# Fitting a helical minibinder to S-adenosylmethionine decarboxylase proenzyme

A protein surface that mixes nonpolar and polar groups poses an awkward problem: a binder must cover the greasy parts without stranding the polar atoms it cuts off from water. That was the problem on S-adenosylmethionine decarboxylase proenzyme from Rhodobacterales, where the site comprised helical stretches and neighbouring loops. Nothing here was assayed: the structures were predicted, and each verdict came from a computed assessment of the interface.

The target sequence, possibly one domain of the protein: MTQFDPQIALGQHVIADFCGADHLVDPIPAKAIFAQAAKAAGAELLEIKLHDFGDRAGFTGVALLAESHISVHTWPEHAYAAIDIFMCGDCDPMRSLDVLRAYFTPAEEKLQILSRGFVMPPVLKA

The starting 83-residue minibinder: GEEEEEDEEREERKEERVEILFDTAVDTLEDLLEDAKDGNSSEVREEFADAIYAVRYFKGRFDEEQRRELRELMEEVEEALNQ

The predicted pose of the binder on its target:
């Protein structure tokens, strides 16, 4: 019986609130930045899809990675961006976060960093 | 005092962020150069266009030496794609 370590997680999920942020309207430069953010973390980019809401209302989008995803949703009227970075493997999502900080220039941020995908030991029924 | 320390910390973060953007752009262009030499023209051209756009978007944040290095790398990628 291989010993199971419940502290080993499959991935790390960074949830970031970027407050007082900028560059929240134009998705075109954001597309290139999400590609760079994936590369900075060591992730393999599969696809990027961004949706422009038009009328300077902001954008939403996702970078699909072999290792999971990076996502964004902006509210220019609140100077706010919601950021998700979830990655497994040997990736470092904090490197992606640094690229996104450099782009969105938040005045303040709130981070939650979660470990996910715990491998549980087999349940033995008596 | 406290306001001066906050200004110095903010300037240090700005320089660090510029270095991150520059280093990432360099790494991206160097990878594209290697891919172009390997003959993966169509996908490399799409990724190259995105990298050029991002470099130009941040151009004002880079100093002249950084801009020169990025321009030279972009020229190398373009040359490799046209062989």
């Amino acid at each position: 019986m291989t010993q199971f370590d419940p502290q080993i997680a499959l991935g790390q999920h960074v949830i970031a609130d970027f407050c007082g942020a900028d560059h929240l309207v134009d998705p075109i430069p954001a597309k290139a930045i999400f590609a760079q953010a994936a590369k900075a973390a060591g992730a393999e980019l599969l696809e990027i899809k961004l949706h422009d809401f038009g009328d300077r209302a902001g954008f939403t989008g996702v970078a699909l990675l072999a290792e999971s995803h990076i996502s964004v949703h902006t509210w220019p009227e609140h100077a706010y961006a919601a950021i998700d970075i979830f990655m497994c493997g040997d990736c470092d999502p904090m490197r992606s976060l640094d690229v996104l900080r450099a782009y969105f220039t938040p005045a303040e941020e709130k981070l939650q960093i979660l470990s996910r995908g715990f491998v549980m030991p087999p349940v033995l029924k008596a | 005092g406290e306001e001066e320390e906050e200004d110095e910390e903010r300037e240090e973060r700005k320089e660090e962020r510029v270095e991150i953007l520059f280093d990432t752009a360099v790494d991206t262009l160097e990878d594209l150069l290697e891919d172009a030499k390997d003959g993966n023209s169509s996908e490399v051209r799409e990724e190259f266009a995105d990298a050029i756009y991002a470099v130009r978007y941040f151009k004002g944040r880079f100093d002249e030496e950084q801009r020169r290095e990025l321009r030279e790398l972009m020229e190398e990628v373009e040359e490799a794609l046209n062989q």

Each mutant was made from, and compared with, the best design so far, called the reference. The first reference was the starting design, which could not be placed on the target with confidence. All mutations were in the binder.

## The binder's two helices

A54I, in helix 2, was predicted to be harmless, with no real gain either. Isoleucine offered more nonpolar surface than alanine, but the binder still had no reliable placement, and the mutation was left behind.

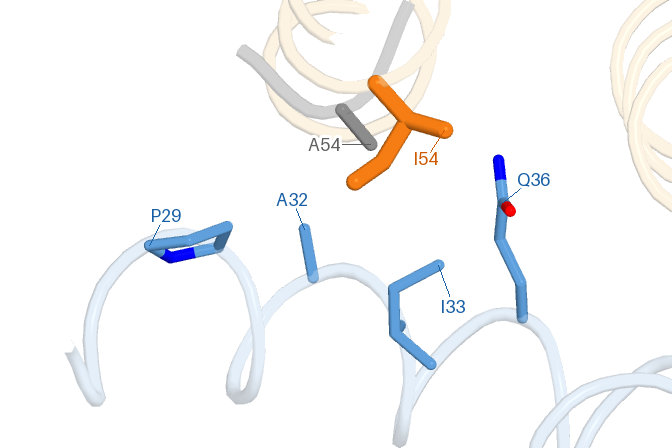
A54I with target P29, A32, I33 and Q36; in close-ups the old side chain is gray, the new one orange and the target's residues blue. These views use one predicted model apiece and draw its polar contacts as dashes; the discussion ignores those that don't recur across predictions.

Together, F58S and R61G in helix 2 were predicted to impair binding. They removed an aromatic ring and a long charged side chain, and glycine tends to weaken helices. With the pose still uncertain, neither could be singled out.

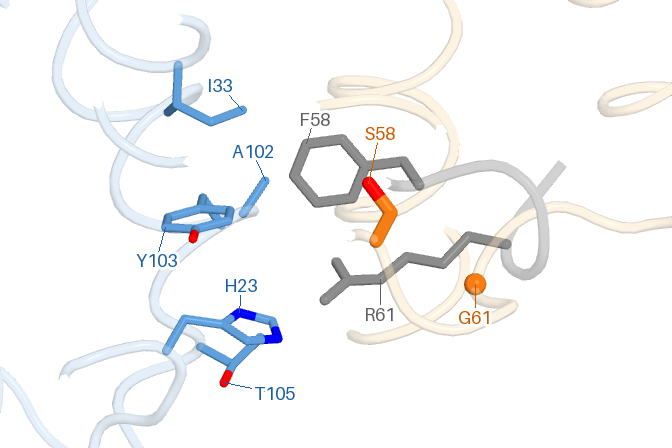
F58S and R61G with target H23, I33, A102, Y103 and T105.

With L21R, in helix 1, predicted affinity decreased. A charge replaced a hydrophobic side chain, perhaps spoiling a surface suited to burial, though there were no dependable contacts to confirm that.

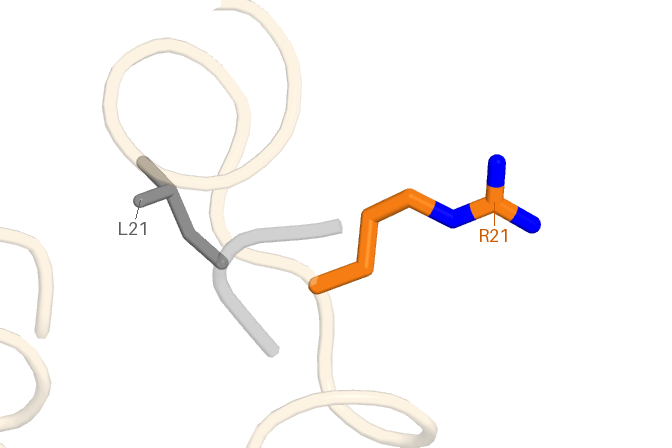
L21R, with the old binder laid onto the new pose and no target residue near enough to draw.

D50F was predicted to be harmful. It made the opposite kind of exchange in helix 2, from carboxylate to aromatic ring, and the binder remained unsettled. Extra hydrophobic surface was evidently not enough here.

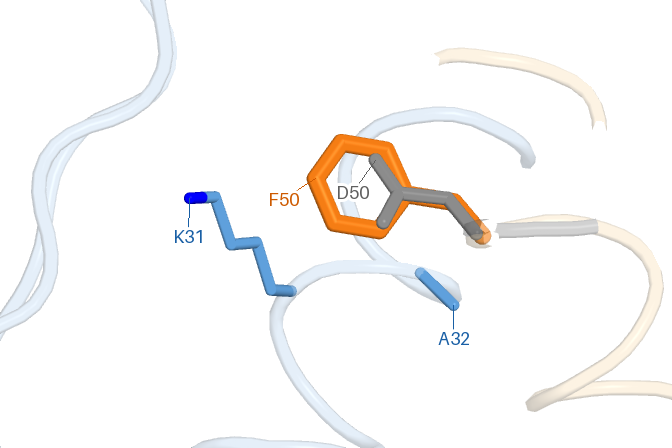
D50F with target K31 and A32.

Y57R, also in helix 2, lowered predicted affinity. Arginine can donate hydrogen bonds but is a flexible, charged substitute for a flat ring. Neither model was secure enough to show whether that was the cause.

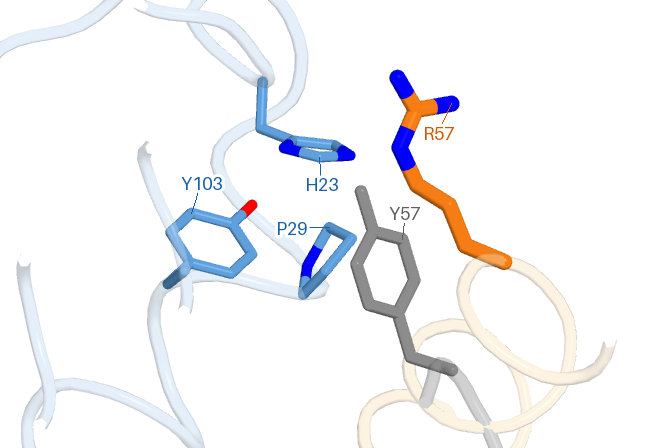
Y57R with target H23, P29 and Y103.

In helix 1, I20N was predicted to impair binding. A small polar amide replaced a branched hydrocarbon, and again no trustworthy complex emerged.

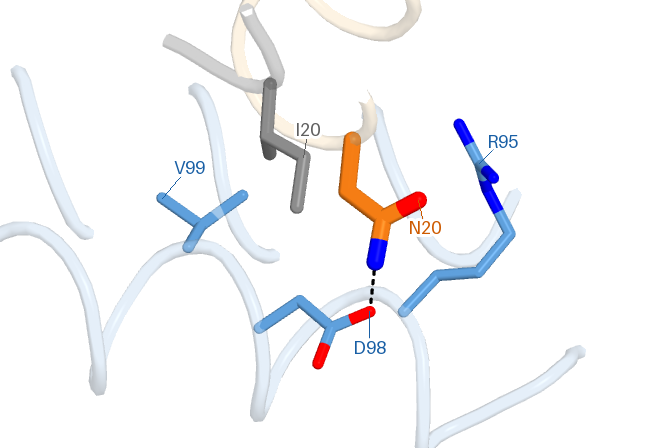
I20N with target R95, D98 and V99.

I20H was likewise predicted to be harmful and left the placement unresolved. Histidine and asparagine differ in shape but are both polar, so I inferred that this position preferred a nonpolar side chain.

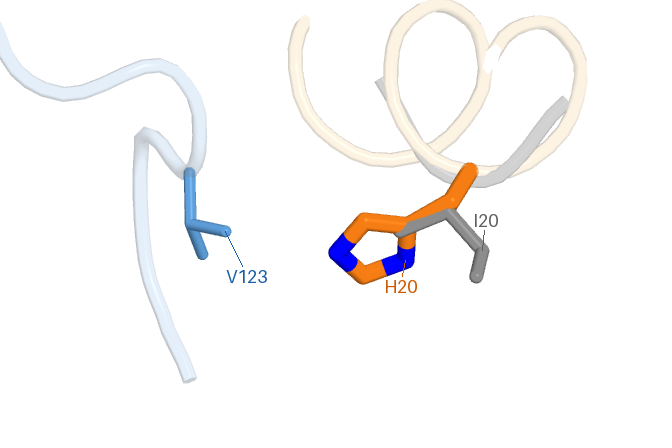
I20H with target V123, the old binder laid onto the new pose.

T28V, in helix 1, left predicted affinity about the same. Exchanging a hydroxyl for a methyl preserved the side chain's shape and did not settle the pose. The starting design remained the reference.

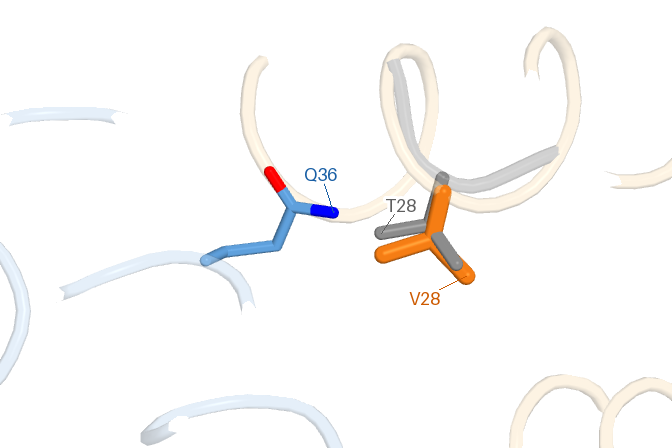
T28V with target Q36, the old binder laid onto the new pose.

## The target helix bearing A32 and Q36

A51Q, in helix 2, was predicted to improve binding greatly. The binder now adopted a well-defined pose, in which Q51 lay against target A32 and hydrogen-bonded to both the A32 backbone and target Q36. Glutamine has the reach and the donor and acceptor groups that alanine lacks, and these plausibly fixed the register of the binder on the target helix. This mutant became the reference.

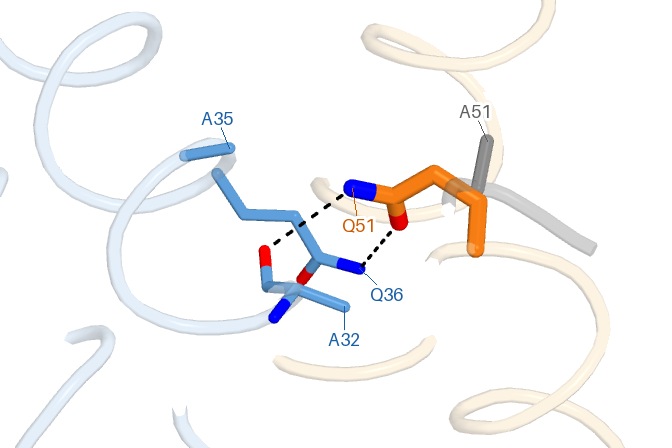
A51Q with target A32, A35 and Q36.

Predicted affinity increased with T24S, in helix 1. Threonine had rested against target Q36 and V99 and hydrogen-bonded to Q36; serine kept the packing but lacked the bond in this model. The contacts therefore did not explain the gain, although dropping a methyl may have eased a tight fit. S24 was carried forward.

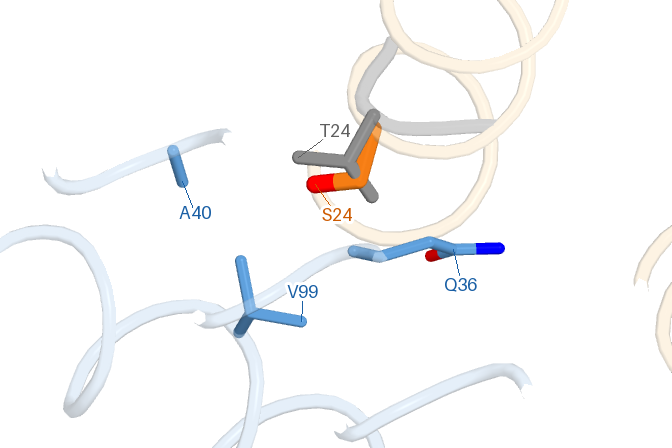
T24S with target Q36, A40 and V99.

A54V was predicted to be harmful. Alanine had only grazed target P29 and A32, whereas valine pressed against both and reached I33. Binder F58 gained contact with target H23, but binder T28 lost its contact with Q36. The extra bulk may have shifted the binder, a cost that A54I could have hidden while there was no settled pose to disturb. Alanine stayed.

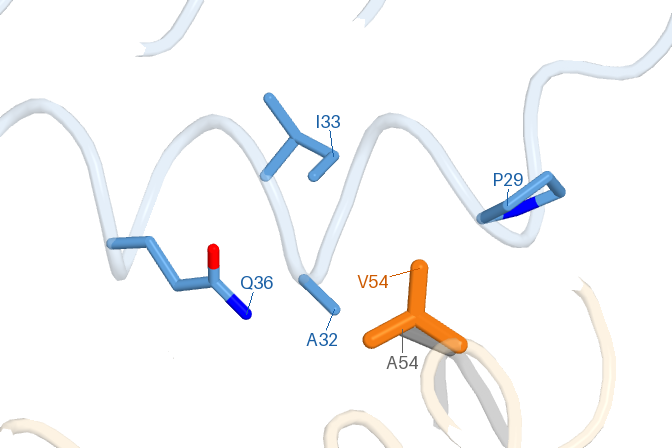
A54V with target P29, A32, I33 and Q36.

## The surface around A102 and Y103

The helix 1 pair L21N and D27Y caused a large decrease in predicted affinity. L21 had nestled against target A102 and Y103, while D27 had merely brushed K39; in the mutant, the pose itself became unreliable. Losing the leucine was the likelier cause, given L21R, but the new tyrosine could not be excused.

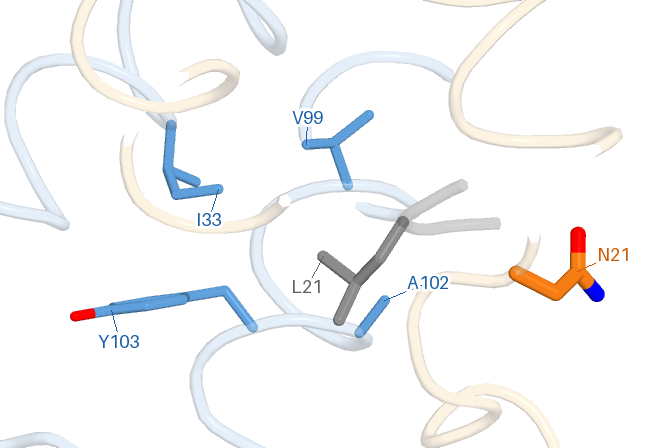
L21N with target I33, V99, A102 and Y103, the mutant laid onto the earlier design's pose.

E2R with F58L was predicted to be helpful. Position 2, in helix 1, made no persistent target contact with either charge. In helix 2, F58 had touched target I33 and Y103, and leucine retained only Y103. Meanwhile binder A54 settled against P29, Y57 against Y103, and R61 gained a hydrogen bond to the target's A102 backbone. A smaller hydrophobe may have let helix 2 seat better, but neither mutation was tested alone. Both entered the reference.

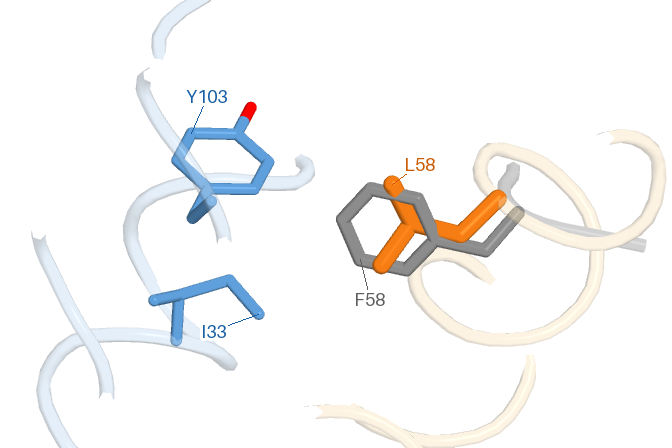
F58L with target I33 and Y103.

Y57F made no appreciable difference to predicted affinity. The ring still contacted target H23, P29 and Y103, but its hydrogen bond to H23 went with the hydroxyl. Binder R61 also lost its bonds to H23 and the Y103 backbone. Ring packing apparently mattered more than these polar links. The reference kept tyrosine.

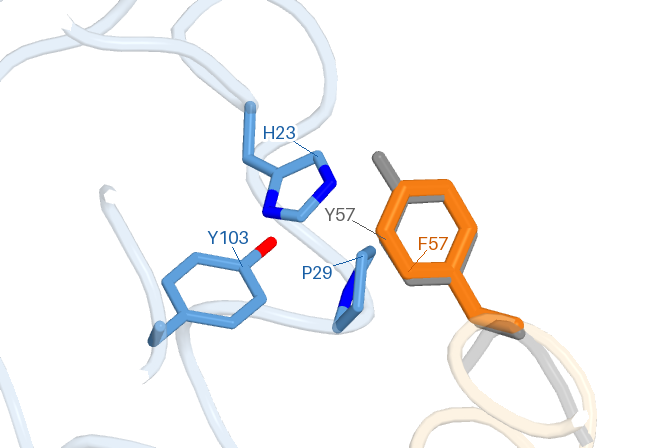
Y57F with target H23, P29 and Y103.

## Polar and nonpolar contacts across the site

Combining Q51Y and R61M in helix 2 was predicted to impair binding severely. Tyrosine lay against target A32 and Q36 and still hydrogen-bonded to Q36, but glutamine's bond to the A32 backbone was gone. Methionine, with only a glancing contact to A102, gave up arginine's bonds to H23 and the backbones of A102 and Y103. Both positions thus lost backbone recognition, and the blame could not be divided.

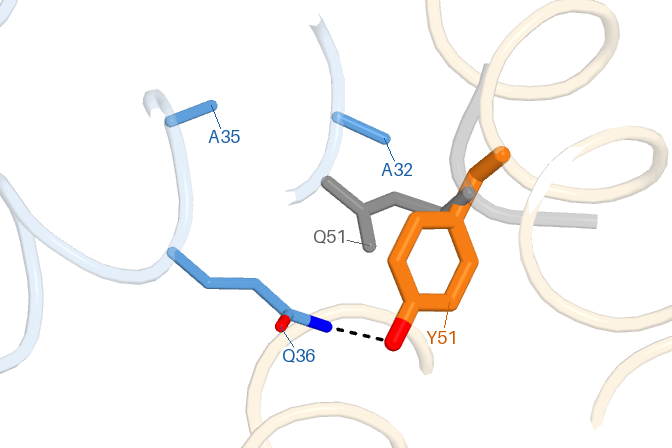
Q51Y with target A32, A35 and Q36.

R17D with Y57F was predicted to be harmless overall and was not adopted. In helix 1, R17 had sat near the like charge of target R101, but it had also touched A102 and T105 and hydrogen-bonded to the P106 backbone. Aspartate kept only the A102 contact. The changes around binder positions 57 and 61 repeated those of Y57F alone, so relief of repulsion may have roughly offset the contacts that the shorter aspartate lost.

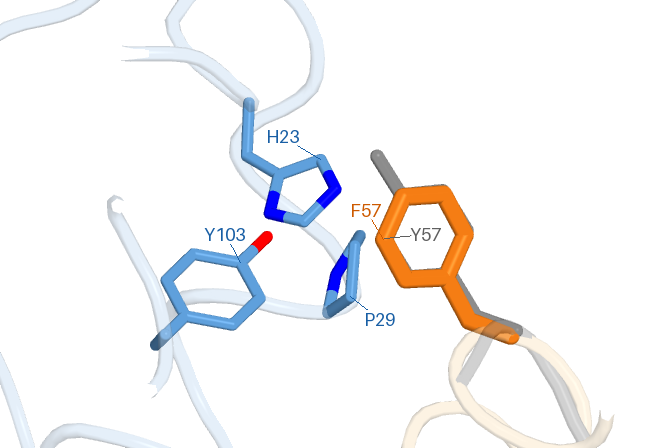
Y57F with target H23, P29 and Y103.

L21V decreased predicted affinity. Valine still met target A102 but no longer reached Y103. Binder I20 also lost contact with D98, and R61 lost its bonds to H23 and the Y103 backbone. Taken with the arginine and asparagine mutants, this suggested that position 21 needed leucine's reach as well as its nonpolar character.

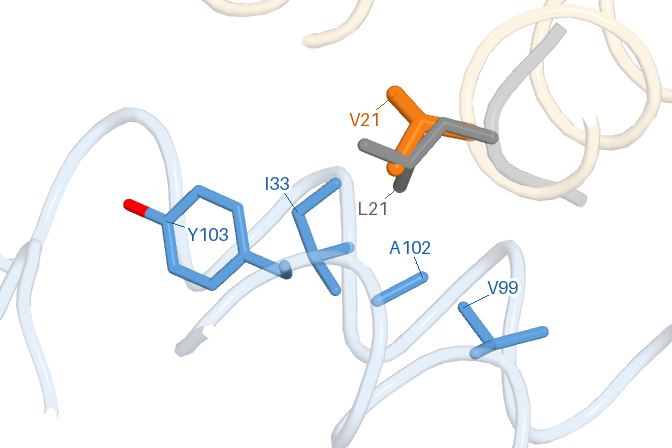
L21V with target I33, V99, A102 and Y103.

Retested on the current reference, T28V was again predicted to be harmless but no help. Valine preserved threonine's contact with target Q36 and added K39, which binder D27 now also contacted. R61 lost its bonds to H23 and the Y103 backbone. Threonine's hydroxyl seemed dispensable, but the reference did not change.

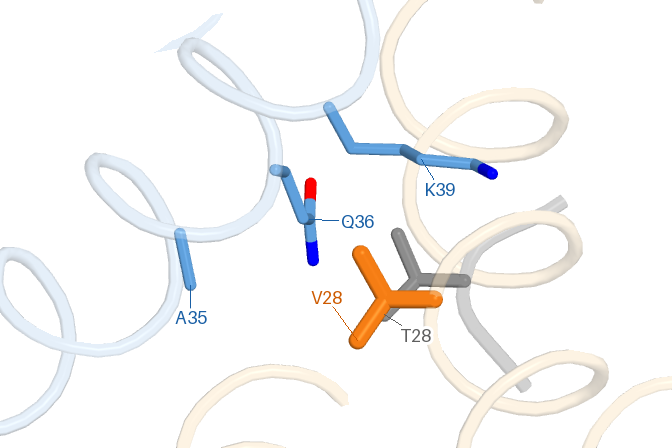
T28V with target A35, Q36 and K39.

## The assembled interface

The best design was the reference established by E2R and F58L, which also carried A51Q and T24S. It had a confidently modelled interface and was predicted to bind far better than the start.

Its sequence: GREEEEDEEREERKEERVEILFDSAVDTLEDLLEDAKDGNSSEVREEFADQIYAVRYLKGRFDEEQRRELRELMEEVEEALNQ

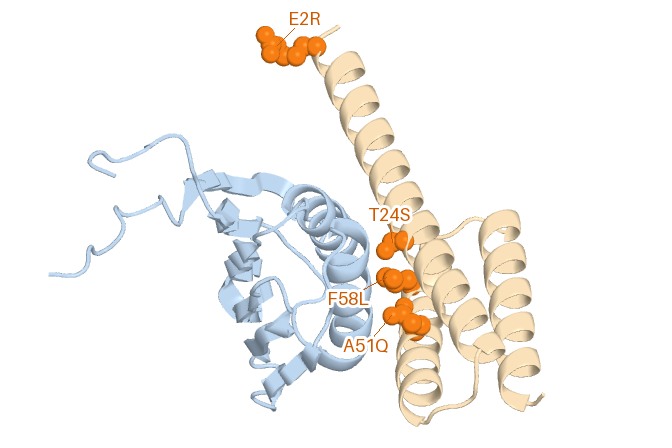
The whole final complex, with the target pale blue, the binder pale orange and the side chains that differ from the start as orange spheres.

The predictions favored a polar anchor on the target helix bearing A32 and Q36. Glutamine at binder position 51 supplied it, giving the largest gain from any single mutation. Nearby, small residues were preferred: alanine over valine at 54, against target P29, and serine over threonine at 24, where S24 did hydrogen-bond to Q36 in the final model.

They also favored nonpolar cover for the rest of the site. Binder I20 lay over target D98, V99 and A102, L21 over A102 and Y103, and L58 against Y103, although the leucine at 58 was never tested alone. Position 57 suited an aromatic ring, with or without a hydroxyl, spanning H23, P29 and Y103. Binder Y53, never varied, covered I28 and P29.

At the edges, binder D50 formed a salt bridge with target K31, a reason to keep it acidic. R61 reached H23 and the backbones of A102 and Y103, though its bonds to H23 and Y103 could lapse without a predicted penalty. Positions 17 and 28 tolerated the alternatives tried.

The computed results argued against polar residues at 20 or 21, a shorter hydrophobe at 21, branched bulk at 54 once the binder was seated, and giving up Q51 and R61 together. More contacts did not reliably mean higher predicted affinity; what this target favored was a well-placed amide beside hydrophobic side chains of the right size.